The target is a YopX family protein from an unclassified Psychrobacillus, and the sequence shown may be only one domain of it. The binder is a nanobody, a single antibody domain that reaches its target mainly through three loops, CDR1, CDR2 and CDR3. All structures and binding effects described here are computed estimates, and only experiments could confirm them. Residues are numbered sequentially along each chain, not by an antibody scheme.

Target: MKYKFRAWDTALNLWIAWEEMIRGDLSYYFSNDRYVMSGFTGIKDCRGVDIYEHDLIFHYHSNIDLRLSGIVEFKVDWSGFYFAGNRRLNTNTRYEVLGDQFLNPELIQKEKIT

Starting nanobody: QVQLQESGGGLVQAGGSLRLSCAASGSLSGLLSMGWYRQAPGKLRELVAAITSLGTTGYADSVKGRFTISRDNAKNTVYLQMNSLKAEDTAVYYCNAEILRGSRADDYWGQGTQVTVSS

Predicted structure:
């Protein structure tokens, strides 16, 4: 597993990729409140897309016809990444990334309602 | 030292299109982003669109779906394609380059180009 981040640039309204940050100066990005850091979870979704903090993901439980969705967050007290309240991310589950809370705020409202 | 030269502004009817260009000269070592800002009379300068050194783009909500930023790396030139123009897009448009110098980012600006959208 490779530790990496991406940064939401609140001034430019875009994600700065890890590769871009490491070509520059990491201390600049981490020390500046302009940037919201999002950690890589170590888990990929069903299409091979990396899942990060602040992503909106879902999982469909076909056995009980249940759709679970939520924002990925790191919970310090439980030392891990979670979504939909109390669901721990793991490698045995098929997830799908729908977007993220910064680029897709409308999706956050819709998924929370449903 | 970085110098930015804009072109492509002008008068256009509502619903029309314009393409702005910004050519950068000088050293772009440490480049974080290039982009476009605009300022209408009586308003603050606001972000329109930006593109990072690796090509990721961002847009203001008011222009999403209508404007497209792109870059020609061979020419060190950034473009803003402006479609479906509205009267509210009338402003002076400024090219910006943001360059990391030591521990802080410095901004470089063009002189601005007027875009006027008539109804």
């Amino acid at each position: 597993m490779k530790y990496k981040f991406r940064a939401w640039d609140t001034a430019l309204n875009l994600w700065i990729a890890w590769e871009e940050m490491i070509r520059g100066d990491l201390s600049y990005y981490f020390s500046n409140d302009r940037y919201v850091m999002s950690g890589f979870t170590g888990i990929k979704d069903c299409r091979g897309v990396d899942i990060y903090e602040h992503d909106l993901i879902f999982h469909y439980h076909s056995n009980i016809d249940l759709r679970l969705s939520g924002i990925v967050e790191f919970k310090v007290d439980w030392s891990g990444f979670y979504f939909a309240g109390n669901r721990r991310l793991n490698t045995n589950t098929r997830y799908e990334v729908l977007g993220d809370q910064f680029l897709n705020p409308e999706l956050i409202q819709k998924e929370k309602i449903t | 030292q970085v110098q930015l030269q804009e072109s492509g502004g002008g008068l256009v009817q509502a619903g029309g299109s314009l393409r702005l260009s910004c050519a950068a000269s000088g050293s772009l070592s440490g480049l974080l982003s290039m982009g476009w800002y605009r300022q209408a009379p009586g308003k603050l300068r606001e972000l329109v669109a930006a593109i990072t050194s690796l090509g990721t783009t961002g847009y203001a909500d008011s222009v999403k779906g209508r404007f497209t930023i792109s870059r020609d790396n061979a020419k060190n030139t950034v473009y803003l394609q402006m479609n479906s123009l509205k009267a509210e897009d009338t402003a002076v448009y400024y090219c910006n380059a943001e360059i990391l110098r030591g521990s802080r980012a410095d901004d470089y600006w063009g002189q601005g180009t007027q875009v006027t959208v008539s109804s």

In the starting design's predicted pose, Leu32 in CDR1 and Leu100 and Ala105 in CDR3 gather around the target's Tyr28, on a helix. Leu47 in the framework and Ala50 in CDR2 rest against the target's Leu12, in a loop. Also in CDR2, Thr52 touches target Leu14 and Glu20 and hydrogen-bonds to Glu20, Ser53 hydrogen-bonds to Glu20 through both backbone and side chain, and Leu54 lies against target Glu20 and Arg23. Glu98 in CDR3 forms a salt bridge with the target's Arg34. The site thus mixes greasy, aromatic and charged surface.

The first design changes serine 33 to glutamate in CDR1, and leucine 54 to glycine and glycine 58 to alanine in CDR2. Ser33 only grazes target Leu12, Leu54 covers Glu20 and Arg23, and Gly58 lightly touches Asn13 and its neighbors. The combination is computed to be strongly unfavorable, and the starting design remains the running best. The model no longer settles on a dependable placement, so new contacts cannot be read. Glycine has no side chain to replace leucine's contacts, which may contribute.

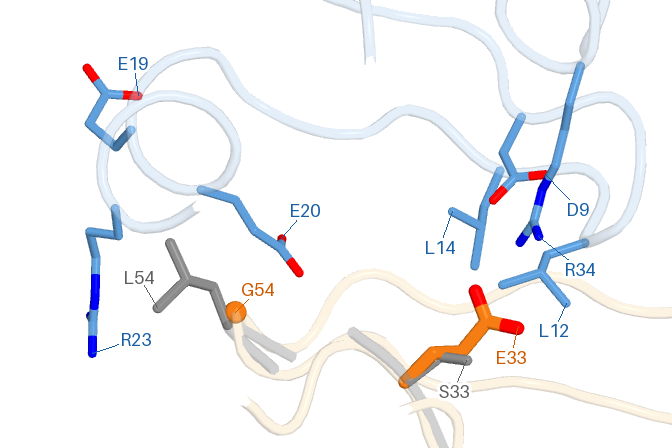
Leucine 54 to glycine and serine 33 to glutamate, laid onto the earlier design's pose, with old side chains gray, new ones orange, and target residues including Leu12, Glu20 and Arg23 blue. Only one of the repeated predictions is pictured each time, with dashes for its possible hydrogen bonds; the text goes by what most predictions agree on, which may be fewer bonds.

The next design pairs alanine 50 to lysine in CDR2 with glutamate 98 to serine in CDR3. Ala50 sits on target Leu12, while Glu98 holds the salt bridge to Arg34. This design ranks far lower than the running best, which stays unchanged. Again the predicted placement is unreliable. Serine carries no charge to pair with Arg34, a plausible part of the loss, though the two changes cannot be separated.

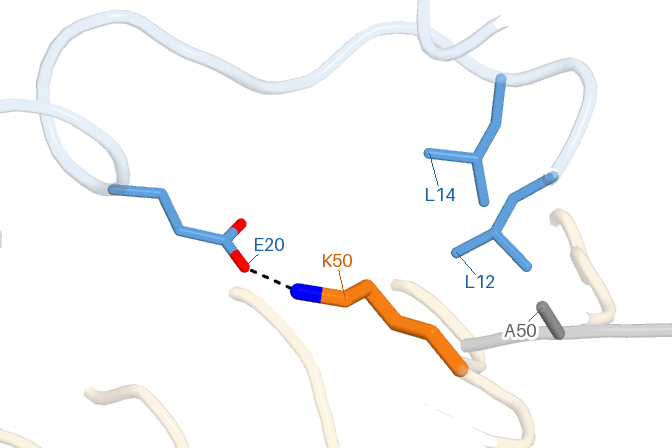
Alanine 50 to lysine, near target residues Leu12, Leu14 and Glu20.

Two CDR2 positions return in the following design: leucine 54 to tyrosine and glycine 58 to arginine. Leu54 still lies on target Glu20 and Arg23, and Gly58 brushes Leu12, Asn13 and Leu14. Predicted affinity decreases greatly, so nothing is carried forward. No trustworthy pose emerges to show where the new side chains go. Arginine is far bulkier than glycine, and crowding at position 58 is one possible reason.

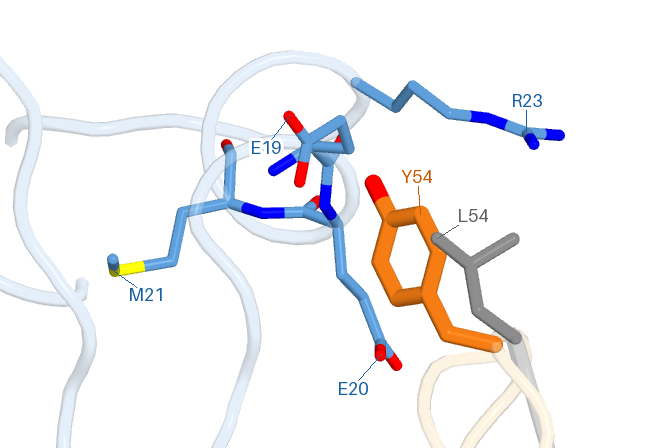
Leucine 54 to tyrosine, laid onto the earlier design's pose, near target residues Glu19, Glu20 and Arg23.

Another design combines threonine 56 to serine in CDR2 with leucine 100 to threonine in CDR3. Thr56 skims target Leu14 and Trp15, and Leu100 packs against Tyr28. The result is computed to be neutral, about level with the running best, which is kept. Ser56 now hydrogen-bonds to the backbone of target Trp15, but Thr100 makes only slight contact with Tyr28, and the unchanged Thr52 loses its packing on Glu20. The polar gain and the lost packing may roughly cancel.

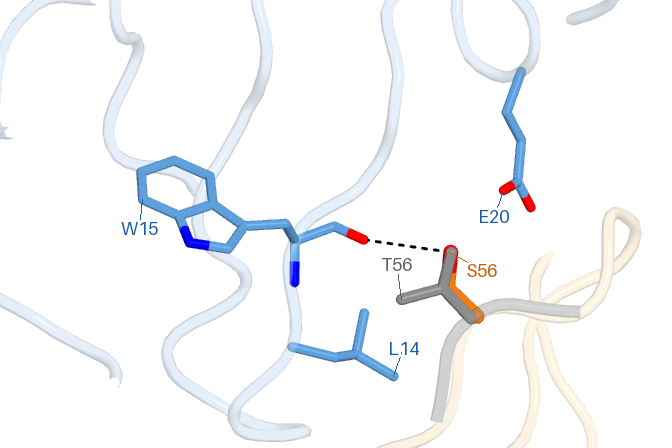
Threonine 56 to serine, near target residues Leu14, Trp15 and Glu20.

Next come serine 29 to aspartate in CDR1 and glutamate 98 to tyrosine in CDR3. Ser29 has no steady target contact; Glu98 makes the salt bridge to Arg34. This design ranks higher and becomes the running best, with both changes carried forward. Asp29 still has no steady contact, while Tyr98 packs on target Arg34 and hydrogen-bonds to both Arg34 and Tyr28. Tyrosine's large, polar-tipped ring may make up for the lost charge, although the pairing leaves its share of the gain unproven.

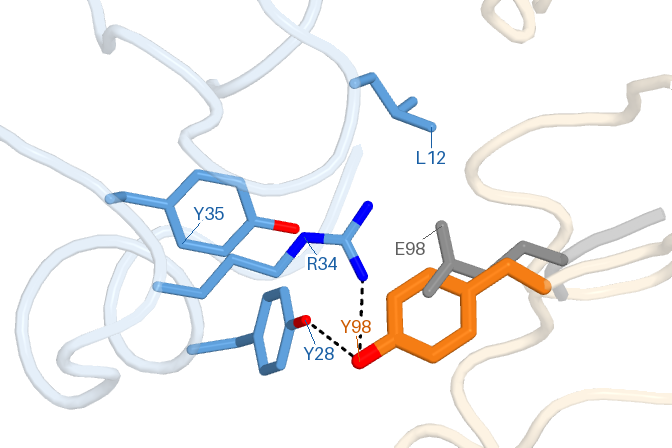
Glutamate 98 to tyrosine, near target residues Leu12, Tyr28, Arg34 and Tyr35.

Four changes follow together: leucine 32 to methionine, threonine 52 to alanine, tyrosine 98 to lysine, and alanine 105 to lysine. Leu32 and Ala105 pack on target Tyr28, Thr52 packs on Leu14 and hydrogen-bonds to Glu20, and Tyr98 engages Tyr28 and Arg34. Predicted affinity decreases, and the running best stands. Met32 reaches target Tyr28 and Tyr29, and the backbones of Leu54 and Tyr59 gain hydrogen bonds to Glu20 and Asn13. Against that, Ala52 loses its hydrogen bond, Leu54 loses Arg23, and Lys98 scarcely meets Leu12 and Arg34. Lys105 lies near Arg34, where like charges probably repel.

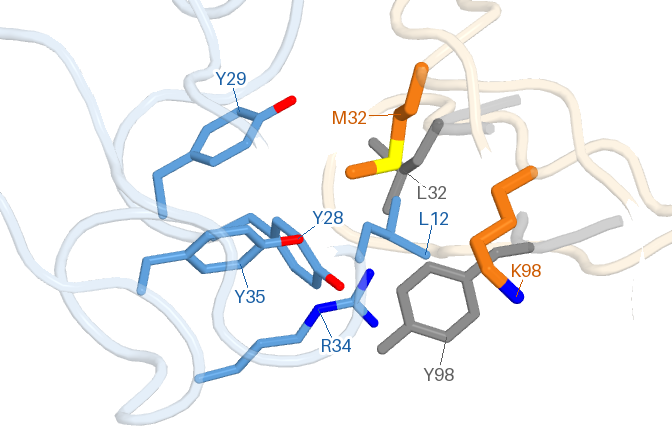
Leucine 32 to methionine and tyrosine 98 to lysine, near target residues Leu12, Tyr28, Tyr29 and Arg34.

The design after that changes glycine 30 to alanine and serine 33 to asparagine in CDR1, and tyrosine 98 to glutamate in CDR3. Gly30 has no steady target contact, Ser33 grazes Leu12, and Tyr98 holds Tyr28 and Arg34. The set is computed to be strongly unfavorable and is not kept. With no reliable pose, the contacts offer no explanation. Glu98 was also present in the starting design, so its return alone is not an obvious culprit.

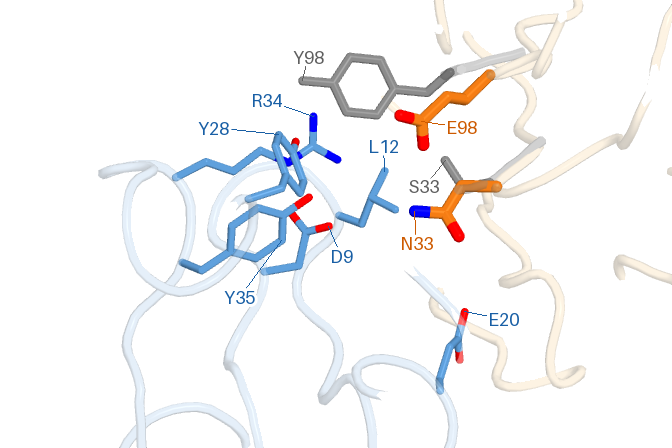
Tyrosine 98 to glutamate and serine 33 to asparagine, laid onto the earlier design's pose, near target residues Asp9, Leu12, Tyr28 and Arg34.

Now glycine 58 becomes glutamate in CDR2, while leucine 100 becomes isoleucine and alanine 105 becomes lysine in CDR3. Gly58 just touches target Leu14, Leu100 packs on Asp25 and Tyr28, and Ala105 packs on Tyr28. The design ranks far lower, leaving the running best in place. The new placement is too uncertain to interpret. Charged, bulky glutamate in place of glycine may be poorly accommodated, but the other changes could matter as much.

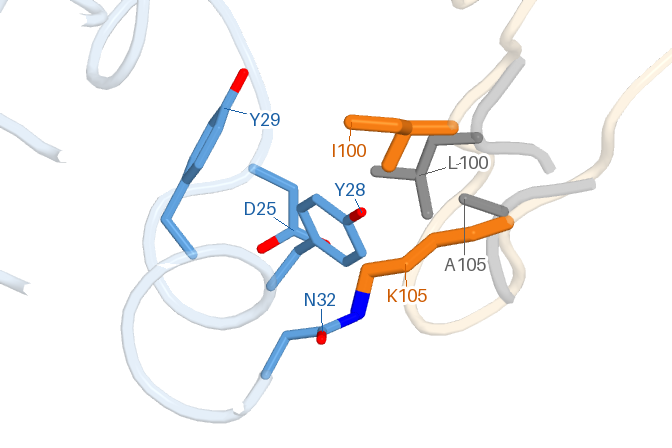
Leucine 100 to isoleucine and alanine 105 to lysine, laid onto the earlier design's pose, near target residues Asp25, Tyr28 and Tyr29.

A broader set covers CDR1, with leucine 31 to valine and leucine 32 to lysine, and CDR3, with tyrosine 98 to glutamate and isoleucine 99 to valine. Leu32 packs on target Tyr28, Tyr98 contacts Tyr28 and Arg34, and residues 31 and 99 have no steady contact. Together these are computed to be favorable, and all four join the running best. Lys32 forms a salt bridge with target Asp9 and packs on Tyr28, Tyr29 and Tyr35, despite lying near the like-charged Arg34. Glu98 restores the salt bridge to Arg34, Leu100 adds Tyr29, and Tyr59's backbone hydrogen-bonds to Asn13, while Leu54 loses Arg23. The two opposite-charge pairs plausibly help.

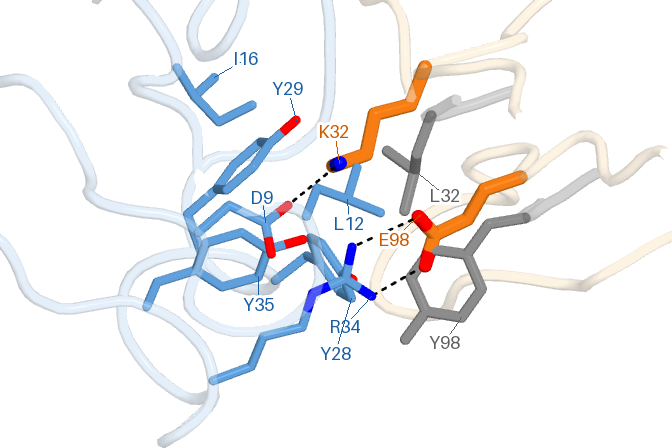
Leucine 32 to lysine and tyrosine 98 to glutamate, near target residues Asp9, Tyr28, Tyr29 and Arg34.

The next set is alanine 50 to methionine in CDR2, with leucine 100 to phenylalanine and arginine 104 to serine in CDR3. Ala50 packs on target Leu12, Leu100 on Tyr28 and Tyr29, and Arg104 lightly touches Tyr28. Predicted affinity decreases sharply, and none of the three is retained. Yet Met50 still packs on Leu12, Phe100 adds Gly24 to its former partners, and Ser104 still grazes Tyr28. Lys32 gains a hydrogen bond to Tyr35 and Leu54 regains Arg23; only Tyr59's backbone bond to Asn13 disappears. These contacts do not explain so large a drop.

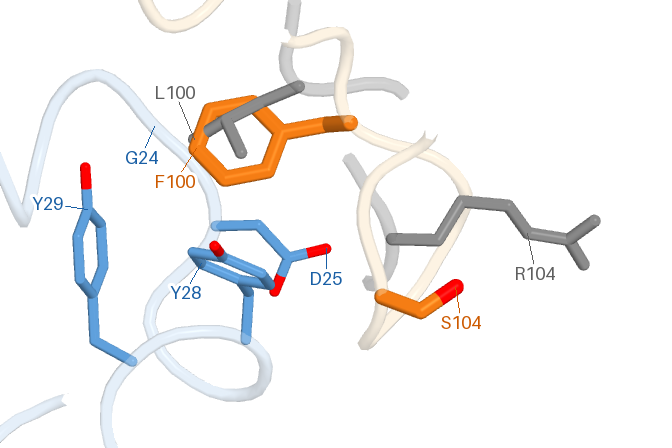
Leucine 100 to phenylalanine and arginine 104 to serine, near target residues Gly24, Asp25, Tyr28 and Tyr29.

Four more changes arrive together: threonine 56 to isoleucine in CDR2, and leucine 100 to threonine, serine 103 to proline and alanine 105 to tyrosine in CDR3. Thr56 brushes Leu14, Trp15 and Glu20 of the target, Leu100 packs on Tyr28 and Tyr29, Ser103 skirts Asp25, Ser27 and Tyr28, and Ala105 packs on Tyr28. The combination ranks far below the running best, which is unchanged. No dependable pose shows what replaces those contacts. Tyrosine is much larger than alanine and may crowd position 105, but blame cannot be assigned.

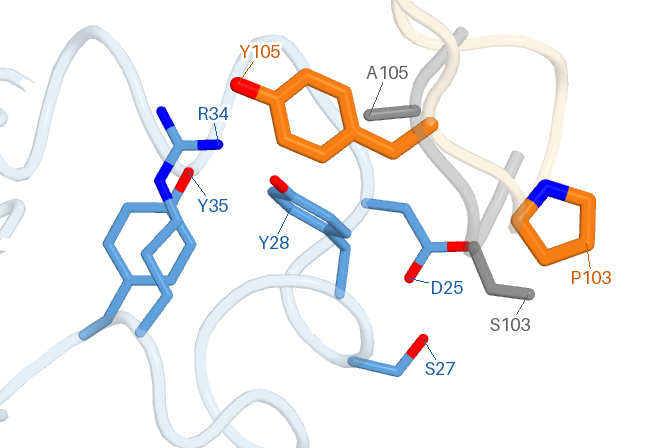
Alanine 105 to tyrosine and serine 103 to proline, laid onto the earlier design's pose, near target residues Asp25, Ser27, Tyr28 and Arg34.

In CDR2, leucine 54 to threonine and threonine 57 to aspartate now accompany glutamate 98 to lysine in CDR3. Leu54 packs on target Glu20, Thr57 grazes Asn13 and Leu14, and Glu98 pairs with Arg34. This is computed to be strongly unfavorable, so the earlier residues stay. The pose is again undependable. Lysine would put a positive charge where glutamate balances Arg34, a likely contributor.

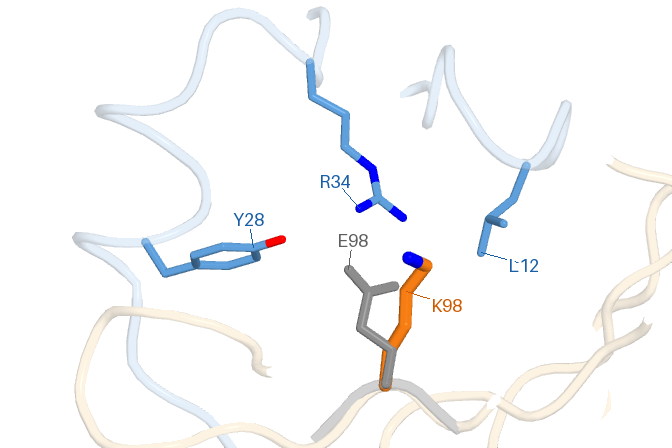
Glutamate 98 to lysine, laid onto the earlier design's pose, near target residues Leu12, Tyr28 and Arg34.

Serine 53 to tryptophan in CDR2 is then combined with leucine 100 to tyrosine and aspartate 107 to glutamate in CDR3. Ser53 hydrogen-bonds to target Glu20, Leu100 packs on Tyr28 and Tyr29, and Asp107 has no steady contact. Predicted affinity increases, making this the running best with all three changes included. Trp53 packs on target Arg23 and keeps a backbone hydrogen bond to Glu20. Tyr100 packs on Arg23, Gly24 and Tyr29, and hydrogen-bonds to Tyr29 and to the backbone of Glu20. Elsewhere, Val31's backbone bonds to Arg23, Lys32 bonds to Tyr35, and Leu47 reaches Asn13. Tyrosine's hydroxyl offers polar contacts that leucine cannot, which probably helps.

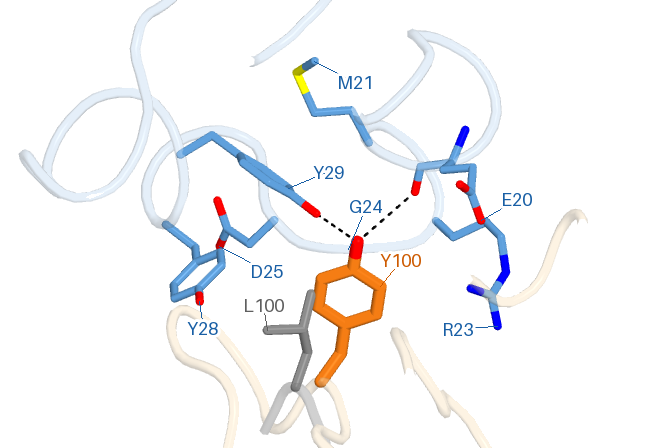
Leucine 100 to tyrosine, near target residues Glu20, Arg23, Gly24, Tyr28 and Tyr29.

The following design makes lysine 32 to leucine, serine 33 to asparagine, and tyrosine 100 to leucine. Lys32 pairs with target Asp9 and contacts Tyr28, Tyr29 and Tyr35; Ser33 grazes Leu12; Tyr100 spans Glu20, Arg23, Gly24 and Tyr29. It ranks far lower, and the running best holds. Leu32 and Leu100 now pack only on Tyr28, while Asn33 packs on Leu12. Tyr59's backbone bond to Asn13 and Ser103's packing on Asp25 are also lost, though Glu98 is no longer close to like-charged Asp9. Leucine's lack of polar groups at positions 32 and 100 fits the decline.

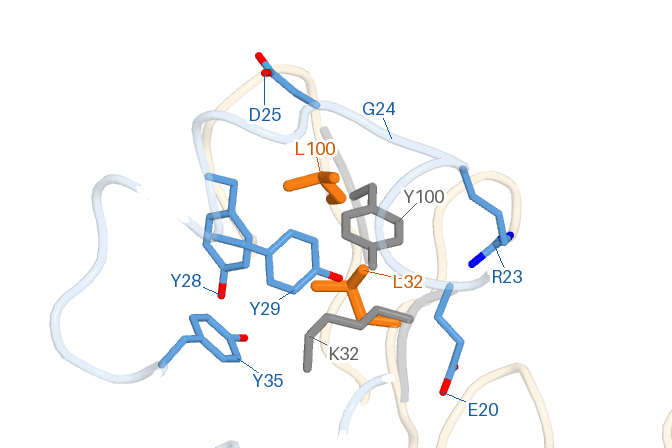
Lysine 32 to leucine and tyrosine 100 to leucine, near target residues Glu20, Arg23, Tyr28, Tyr29 and Tyr35.

Two CDR2 changes are paired next: leucine 54 to phenylalanine and tyrosine 59 to phenylalanine. Leu54 packs on target Glu19 and Glu20 and bonds to Glu20 through its backbone; Tyr59 uses its backbone to bond to Asn13. The pair is computed to be neutral, and the running best is kept. Phe54 preserves those contacts and adds Arg23, while Phe59 keeps the backbone bond. Both replacements are large and largely nonpolar, which may be why little changes.

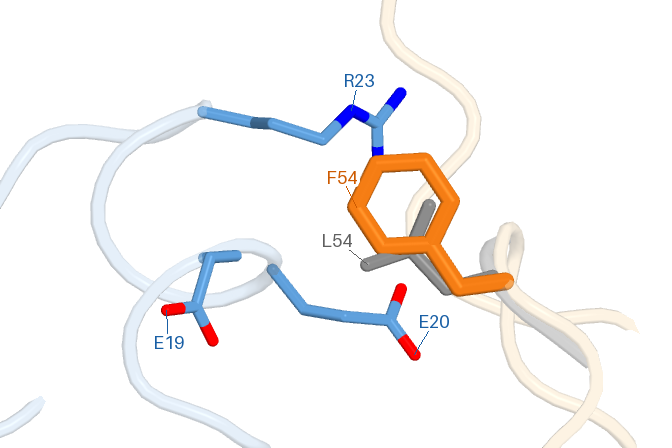
Leucine 54 to phenylalanine, near target residues Glu19, Glu20 and Arg23.

CDR2 changes once more, with alanine 50 to phenylalanine, threonine 52 to lysine, and tyrosine 59 to isoleucine. Ala50 packs on target Leu12, Thr52 touches Leu14 and Glu20 and hydrogen-bonds to Glu20, and Tyr59's backbone bonds to Asn13. Predicted affinity decreases greatly, and the running best survives intact. No reliable pose reveals the new contacts. Phenylalanine's bulk in place of alanine may be hard to fit at position 50, but the combination does not isolate it.

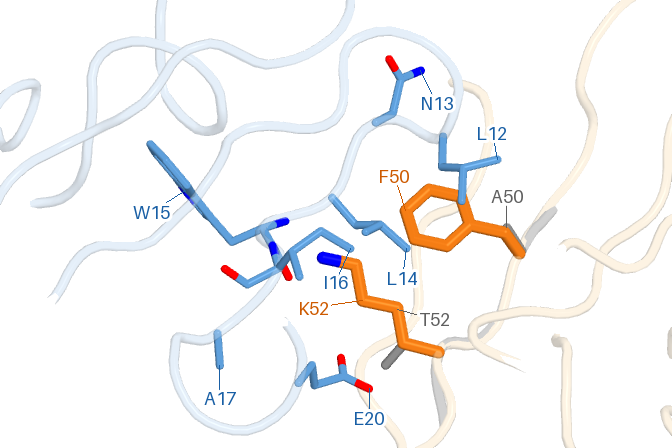
Threonine 52 to lysine and alanine 50 to phenylalanine, laid onto the earlier design's pose, near target residues Leu12, Leu14, Trp15 and Glu20.

The overall best is therefore the design that brought in Trp53, Tyr100 and Glu107, on top of the retained Asp29, Val31, Lys32 and Val99. Its Glu98 matches the starting residue. It ranks far higher than the starting design, and its predicted interface is confident.

Final nanobody: QVQLQESGGGLVQAGGSLRLSCAASGSLDGVKSMGWYRQAPGKLRELVAAITWLGTTGYADSVKGRFTISRDNAKNTVYLQMNSLKAEDTAVYYCNAEVYRGSRADEYWGQGTQVTVSS

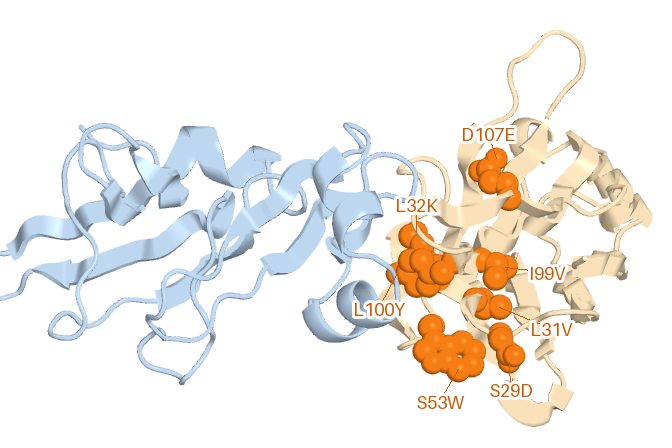
The whole final complex, with the target pale blue, the binder pale orange, and side chains that differ from the start shown as orange spheres.

For this target, the predictions favor a binder that matches charge at two points and covers the aromatic helix between them. Position 32 does best with lysine, which can pair with Asp9 while lying along Tyr28 and Tyr29. Position 98 favors glutamate, facing Arg34; tyrosine also appears in an improved design, whereas both designs with lysine there fall. Position 100 favors tyrosine, with both a ring and a hydroxyl. Leucine served earlier designs, and phenylalanine appeared only in a losing combination, so the hydroxyl's value is suggested rather than isolated.

In CDR2, tryptophan 53 is favored for its reach to Arg23, although it arrived alongside Tyr100. Position 54 appears to want a sizeable nonpolar side chain: leucine or phenylalanine holds up, while designs with glycine, threonine or tyrosine fall. Threonine 52 is best kept for its link to Glu20, since designs with alanine or lysine there rank lower. Position 59 contacts the target through its backbone and tolerates phenylalanine; isoleucine was seen only in a failing set.

The predictions also favor caution where the binder is small. Every design that replaces Ala50, Gly58 or Ala105 ranks lower, as does every design that changes Ser33, although other changes always came along. Keeping those residues, and avoiding unpaired positive charge near Arg34, is the choice the predictions best support.